The target is a helix-turn-helix conjugative transposon-like domain-containing protein from Clostridiaceae.

Target sequence: MKNKLALLIKSSQNGNKDSTLEIIIRFMPLIKSYSKKLKYDGSDTDLIIRLIEVINKFPLLKKLIGKMKLT

Starting binder: MSKKEEKKKLEKLLKELDKLKDVIEKMKGVVSEEVVEELEEMIEEVKAEIKEFMKILSSNSDPRSQLVIILFIHLQVEVLKEEVEELKKEIKQ

The predicted pose of the binder on its target:
């Protein structure tokens, strides 16, 4: 069974660091592409930090599963 | 960074989102209506974010906020692509 990105994000938001790492690895090619354009040391680390922030802010995927649009 | 290349990448993402919407529309009546509606809402939200970002890219630039927005857009698009692909597999099985 492959790891669905939506489930990895949900697990990562719940504190599972293995899930967070798997998302980072999956997005590493994109991170490296932008890092090359930034042309400074540590830009890849900065982008990884930003990706983690984006994962934590990601809208609750629970809404995709039949939703409770109540509160 | 080339503004022209980034704009072309964003336009490509918009086209991909339109294709995902077309696929989802064909699933109506086969898949739960709540799931279809939620995916369409997410698609429209992401399209709006891309269009807003393209305005920022054209008029001025804020380097740090641009990177966060780009990563967020890419993450949302990948989630949508995987959810739609999963639904396609469920229908064929």

All structures and binding effects here, however plausible, were computed rather than measured.

## Mutant 1: L71K/E86D

L71K/E86D produced a large predicted loss. On the binder's third helix, L71 had rested against the target's R50 and L51, while E86 only grazed K4. The mutant could not be placed reliably on the target. A positive lysine beside R50 and a greasy leucine seemed the likelier culprit, though neither edit was tested alone.

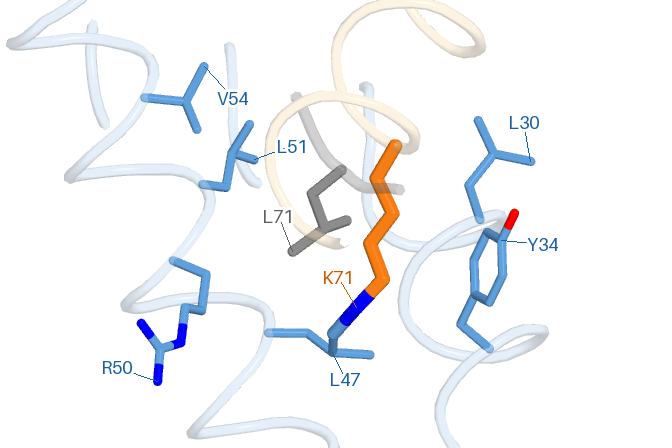
L71K near target R50 and L51, with the old side chain gray, the new one orange and target residues blue. Throughout, dashed lines are the polar contacts of just the one model drawn; some don't hold up in repeat predictions, and the text doesn't count them.

## Mutant 2: L75I/E82I

L75I/E82I was inferior to the starting design by the score. Binder L75 had nestled among the target's hydrophobic L5, I9, F27, V54, I55 and F58; in a shifted pose, isoleucine reached only F27 and L51. Binder I82 still touched target L5 but lacked glutamate's hydrogen bond to that backbone and its salt bridge with R26. Either loss could have mattered.

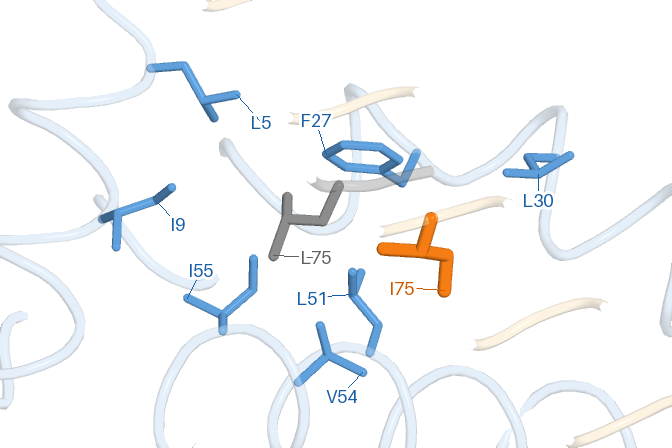
L75I among target L5, I9, F27, L51, V54 and I55.

## Mutant 3: R64A

R64A was predicted to be neutral. The arginine, on binder helix 3, had sat near the like-charged target R50, which alanine merely brushed. As the pose shifted, binder S65 gained a hydrogen bond to R50, but L67 and L71 shed some hydrophobic contacts. These effects may have cancelled, and the starting design remained the current lead.

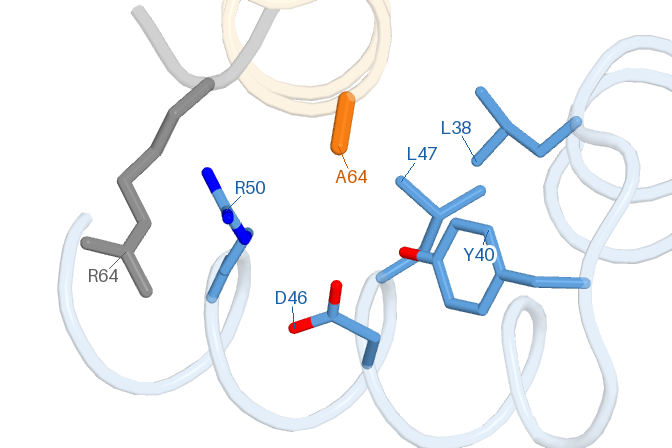
R64A near target L38, D46 and R50, with the old binder laid onto the new pose.

## Mutant 4: L67Y

L67Y gave a predicted gain and became the current lead. The binder's leucine had contacted target Y34, L38 and L47; tyrosine kept the first two and exchanged L47 for K37. Its broad ring plausibly suited the neighboring aromatic ring and lysine's hydrocarbon stem. Binder L71 also left R50 and picked up target L30, I31 and Y34, a more natural setting for leucine.

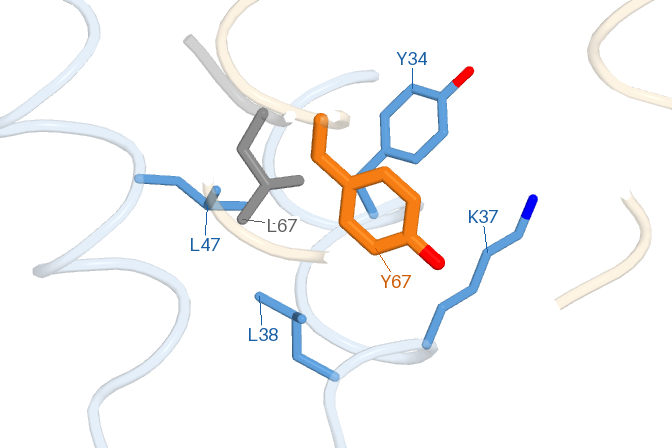
L67Y beside target Y34, K37, L38 and L47.

## Mutant 5: F72I/E82V

By the score, F72I/E82V was far inferior to the current lead. Binder F72 had covered target V54 and F58, and E82 had bonded to R26 and the L5 backbone. No trustworthy pose emerged. Valine could make neither polar bond, and both replacements branch close to the backbone, which helices tend to disfavor, but the blame could not be divided.

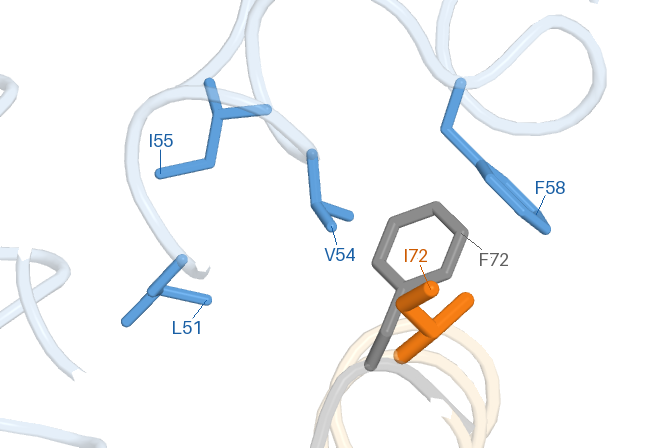
F72I near target L51, V54, I55 and F58.

## Mutant 6: R64I/I70Y

R64I/I70Y was predicted to be deleterious. In the current lead, binder R64 lay against target L38 and formed a salt bridge with D46; isoleucine lost the bridge and made only glancing contacts. Binder Y70 touched target Y34, as I70 had, while binder E6 lost its hydrogen bond to that ring. The missing polar bonds offered a possible explanation.

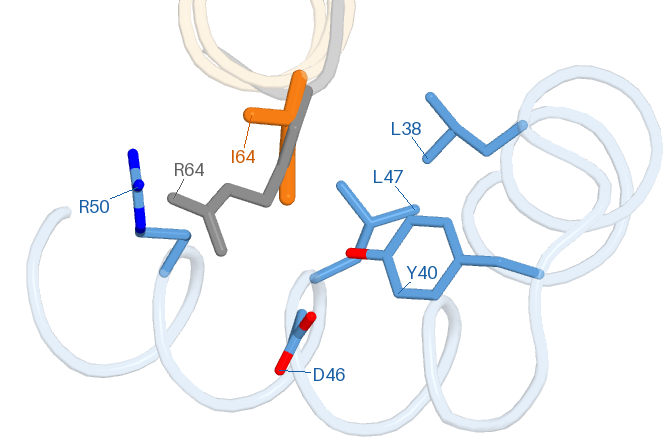
R64I near target L38, Y40, D46 and R50.

## Mutant 7: E38T

E38T left the score essentially unchanged and was not kept. On binder helix 2, the glutamate had leaned on target K67. Threonine retained that contact and added L64, while binder E45 gained a salt bridge with target K63. The position apparently did not need a negative charge.

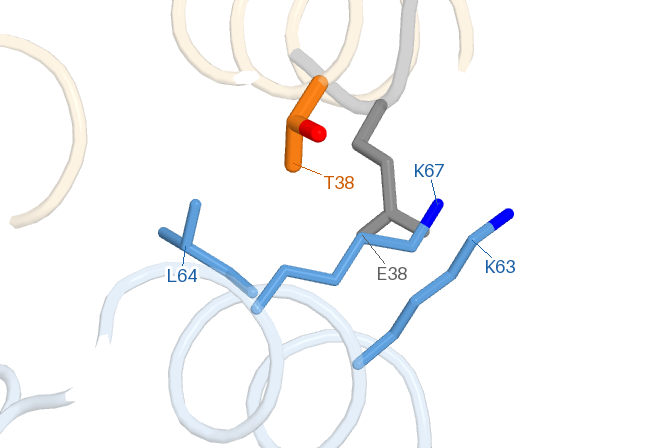
E38T beside target K63, L64 and K67.

## Mutant 8: F72Y/E78M

F72Y/E78M brought a large predicted loss. Binder Y72 kept target V54 but traded F58 for L61, and M78 added target L5 to glutamate's contact with F27. Binder L71 also came away from target L51. Tyrosine's hydroxyl may have been unwelcome on this hydrophobic patch, but the contacts did not explain so steep a drop.

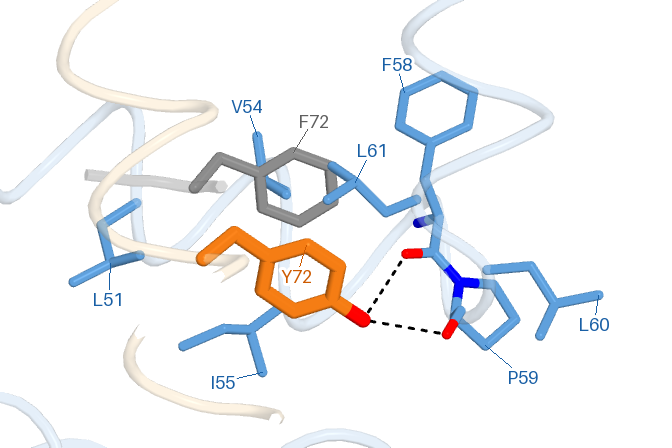
F72Y near target V54, F58 and L61.

## Mutant 9: E83V

E83V was inferior to the current lead by the score. Late in binder helix 3, E83 had formed a salt bridge with target K4. Valine touched target L64 and M68 instead, and binder L71, L75 and E78 each lost a contact. The added hydrophobic contacts apparently could not repay the lost charge pair and disturbed packing.

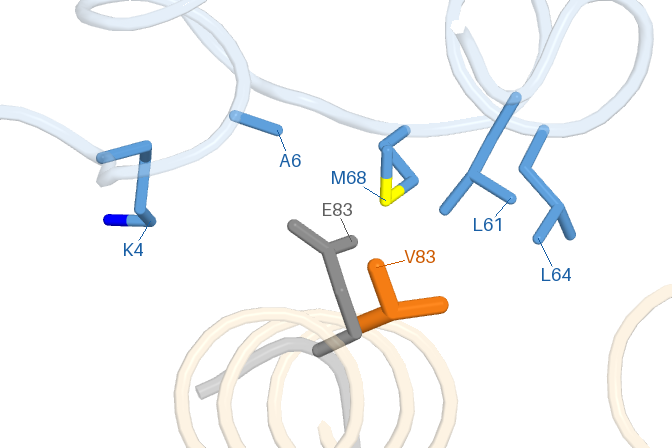
E83V near target K4, L64 and M68.

## Mutant 10: M42N/L71I

M42N/L71I was predicted to be beneficial and became the current lead. On binder helix 2, M42 had hardly reached target L60, whereas asparagine settled against L64. Binder I71 kept leucine's partners, target L30, I31, Y34 and L51. Nearby, binder V68, F72 and E78 gained target L47, L51 and L5, respectively. This suggested a snugger fit, though neither edit could be credited alone.

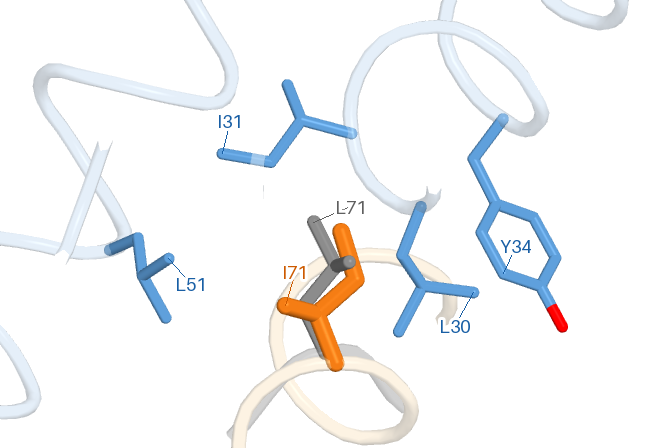
L71I among target L30, I31, Y34 and L51.

## Mutant 11: E83D

E83D made no real difference to predicted binding and was set aside. The binder's shorter aspartate let go of target M68 and the pose shifted, but the salt bridge with target K4 survived. Taken with the valine result, this suggested that charge mattered more here than length.

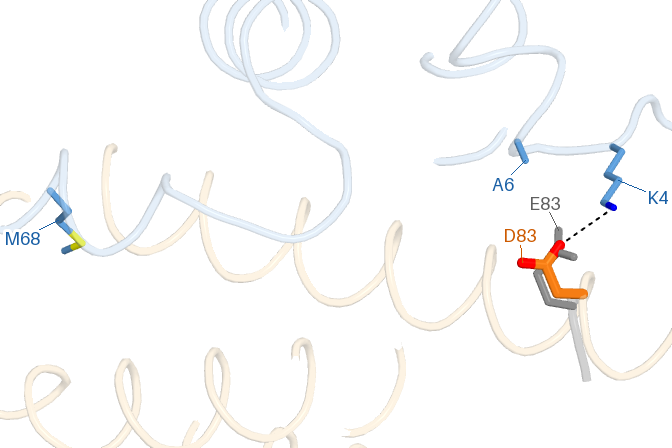
E83D near target K4, A6 and M68.

## Mutant 12: Y67L

The reversion Y67L led to a predicted loss. The binder's leucine held on to target Y34 and L38 but no longer reached K37, and neighboring binder V68 lost target L47. Tyrosine had now come out ahead in two backgrounds, supporting the idea that its ring spanned this patch better.

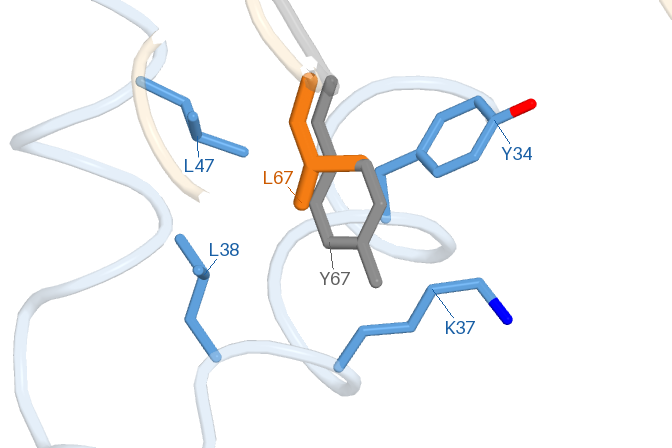
Y67L beside target Y34, K37 and L38.

## Mutant 13: F72L/E78N

F72L/E78N was superior by the score and took over as the current lead. Binder F72 had touched target L51, V54, I55, F58 and L61; leucine kept only the first two. Binder N78 retained target F27 but gave up L5. Meanwhile, binder L75 gained target L5 and V79 gained A6. Smaller side chains may have let helix 3 seat better, although the two edits' contributions remained unresolved.

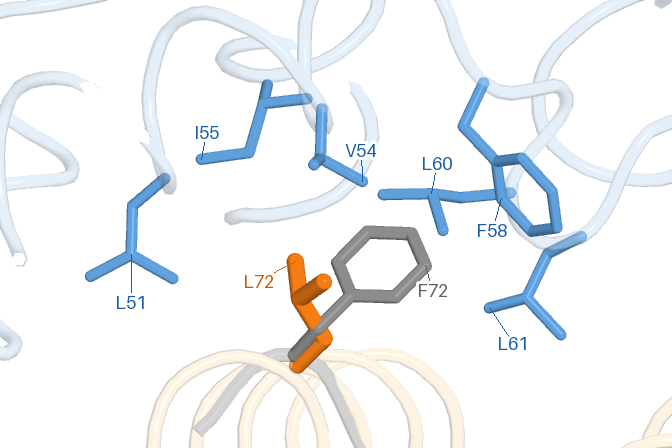
F72L near target L51, V54, I55, F58 and L61.

## Mutant 14: K9L/Y67N

K9L/Y67N was predicted to be strongly deleterious. On binder helix 1, K9 had sat near the like-charged target K37, while Y67 spanned target Y34, K37 and L38. The mutant had no dependable pose. Removing a repulsion looked harmless, so replacing the ring with a small polar asparagine was the more probable, though unproven, cause.

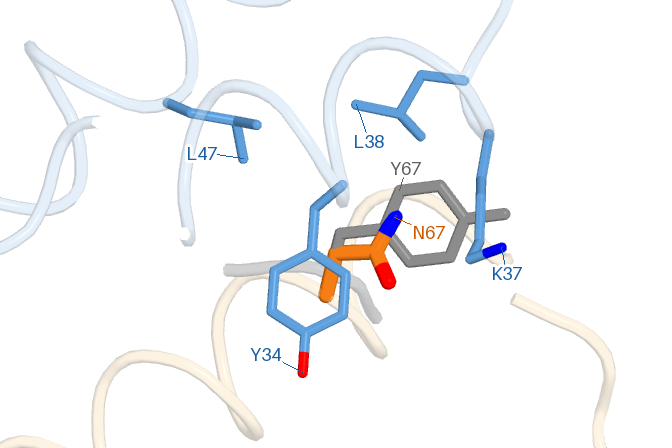
Y67N near target Y34, K37 and L38.

## Mutant 15: E6A/H74F

With E6A/H74F came a large predicted loss. On binder helix 1, E6 had hydrogen-bonded to target Y34 and formed a salt bridge with K37; alanine made no lasting contact. Binder F74 touched target L30, just as histidine had. The pose shifted, and binder I71 lost target I31. Losing the glutamate's bonds was a plausible cause, but the bulkier ring could also have contributed.

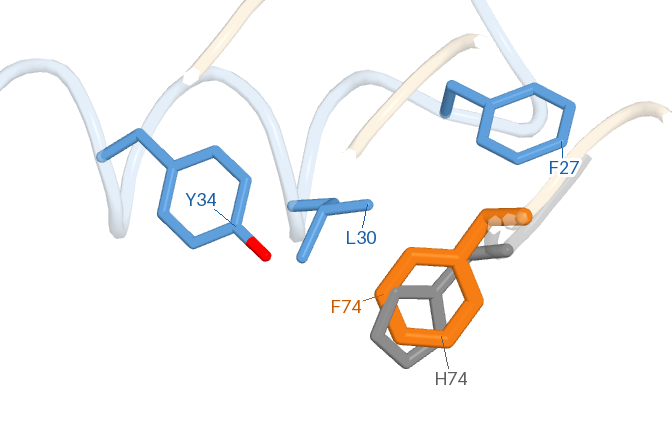
H74F near target F27, L30 and Y34.

## Mutant 16: L80I

L80I was predicted to be neutral and was not carried forward. Both side chains, on binder helix 3, rested against target L61, so this contact seemed to tolerate either hydrophobic shape.

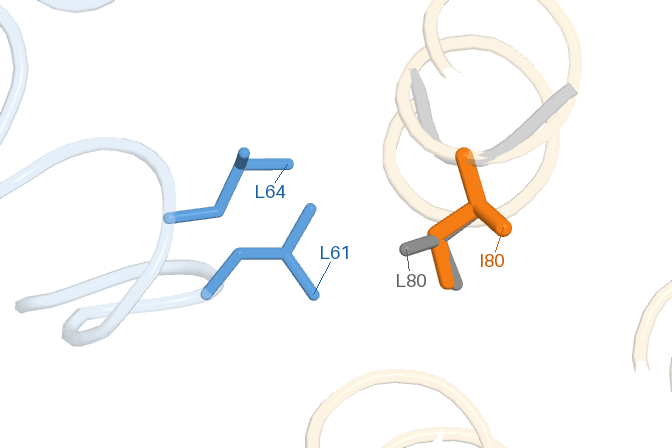
L80I beside target L61 and L64.

## What the predictions favor

The best design overall was mutant 13, carrying M42N/L67Y/L71I/F72L/E78N. It was far superior to the starting design by the score, with a confidently modelled interface.

Final binder: MSKKEEKKKLEKLLKELDKLKDVIEKMKGVVSEEVVEELEENIEEVKAEIKEFMKILSSNSDPRSQYVIIILIHLQVNVLKEEVEELKKEIKQ

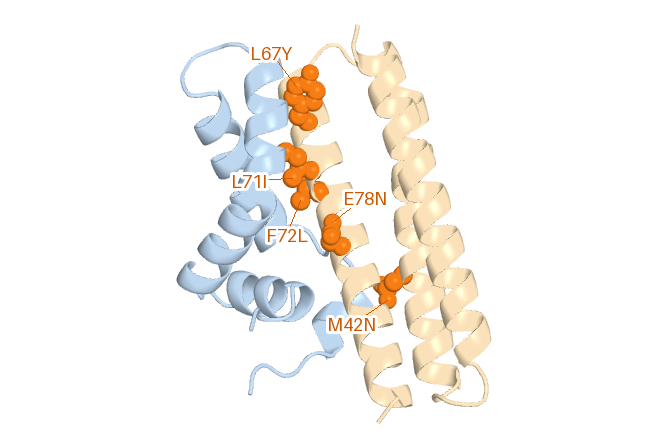
The final complex, with the target pale blue, the binder pale orange and side chains that differ from the start as orange spheres.

The predictions favor a binder whose third helix lays hydrophobic side chains along the target's helices. Binder I71 meets target L30, I31, Y34 and L51; L72 covers L51 and V54; and L75 reaches L5, I9, F27 and I55. The best-supported single choice is tyrosine at binder position 67, across target Y34, K37 and L38.

Around that core, the predictions favor acidic binder residues facing the target's positive charges: glutamate or aspartate at 83 for K4 and, on evidence from paired edits only, E82 for R26 and E6 for K37. Binder positions 38 and 80 appear more forgiving.

Leucine at binder position 67 and valine at 83 are best avoided. Lysine at 71, asparagine at 67, isoleucine at 75, and isoleucine or tyrosine at 72 also warrant caution, though each was tested only alongside another edit. Above all, the predictions favor a well-fitted hydrophobic core with its flanking salt bridges intact.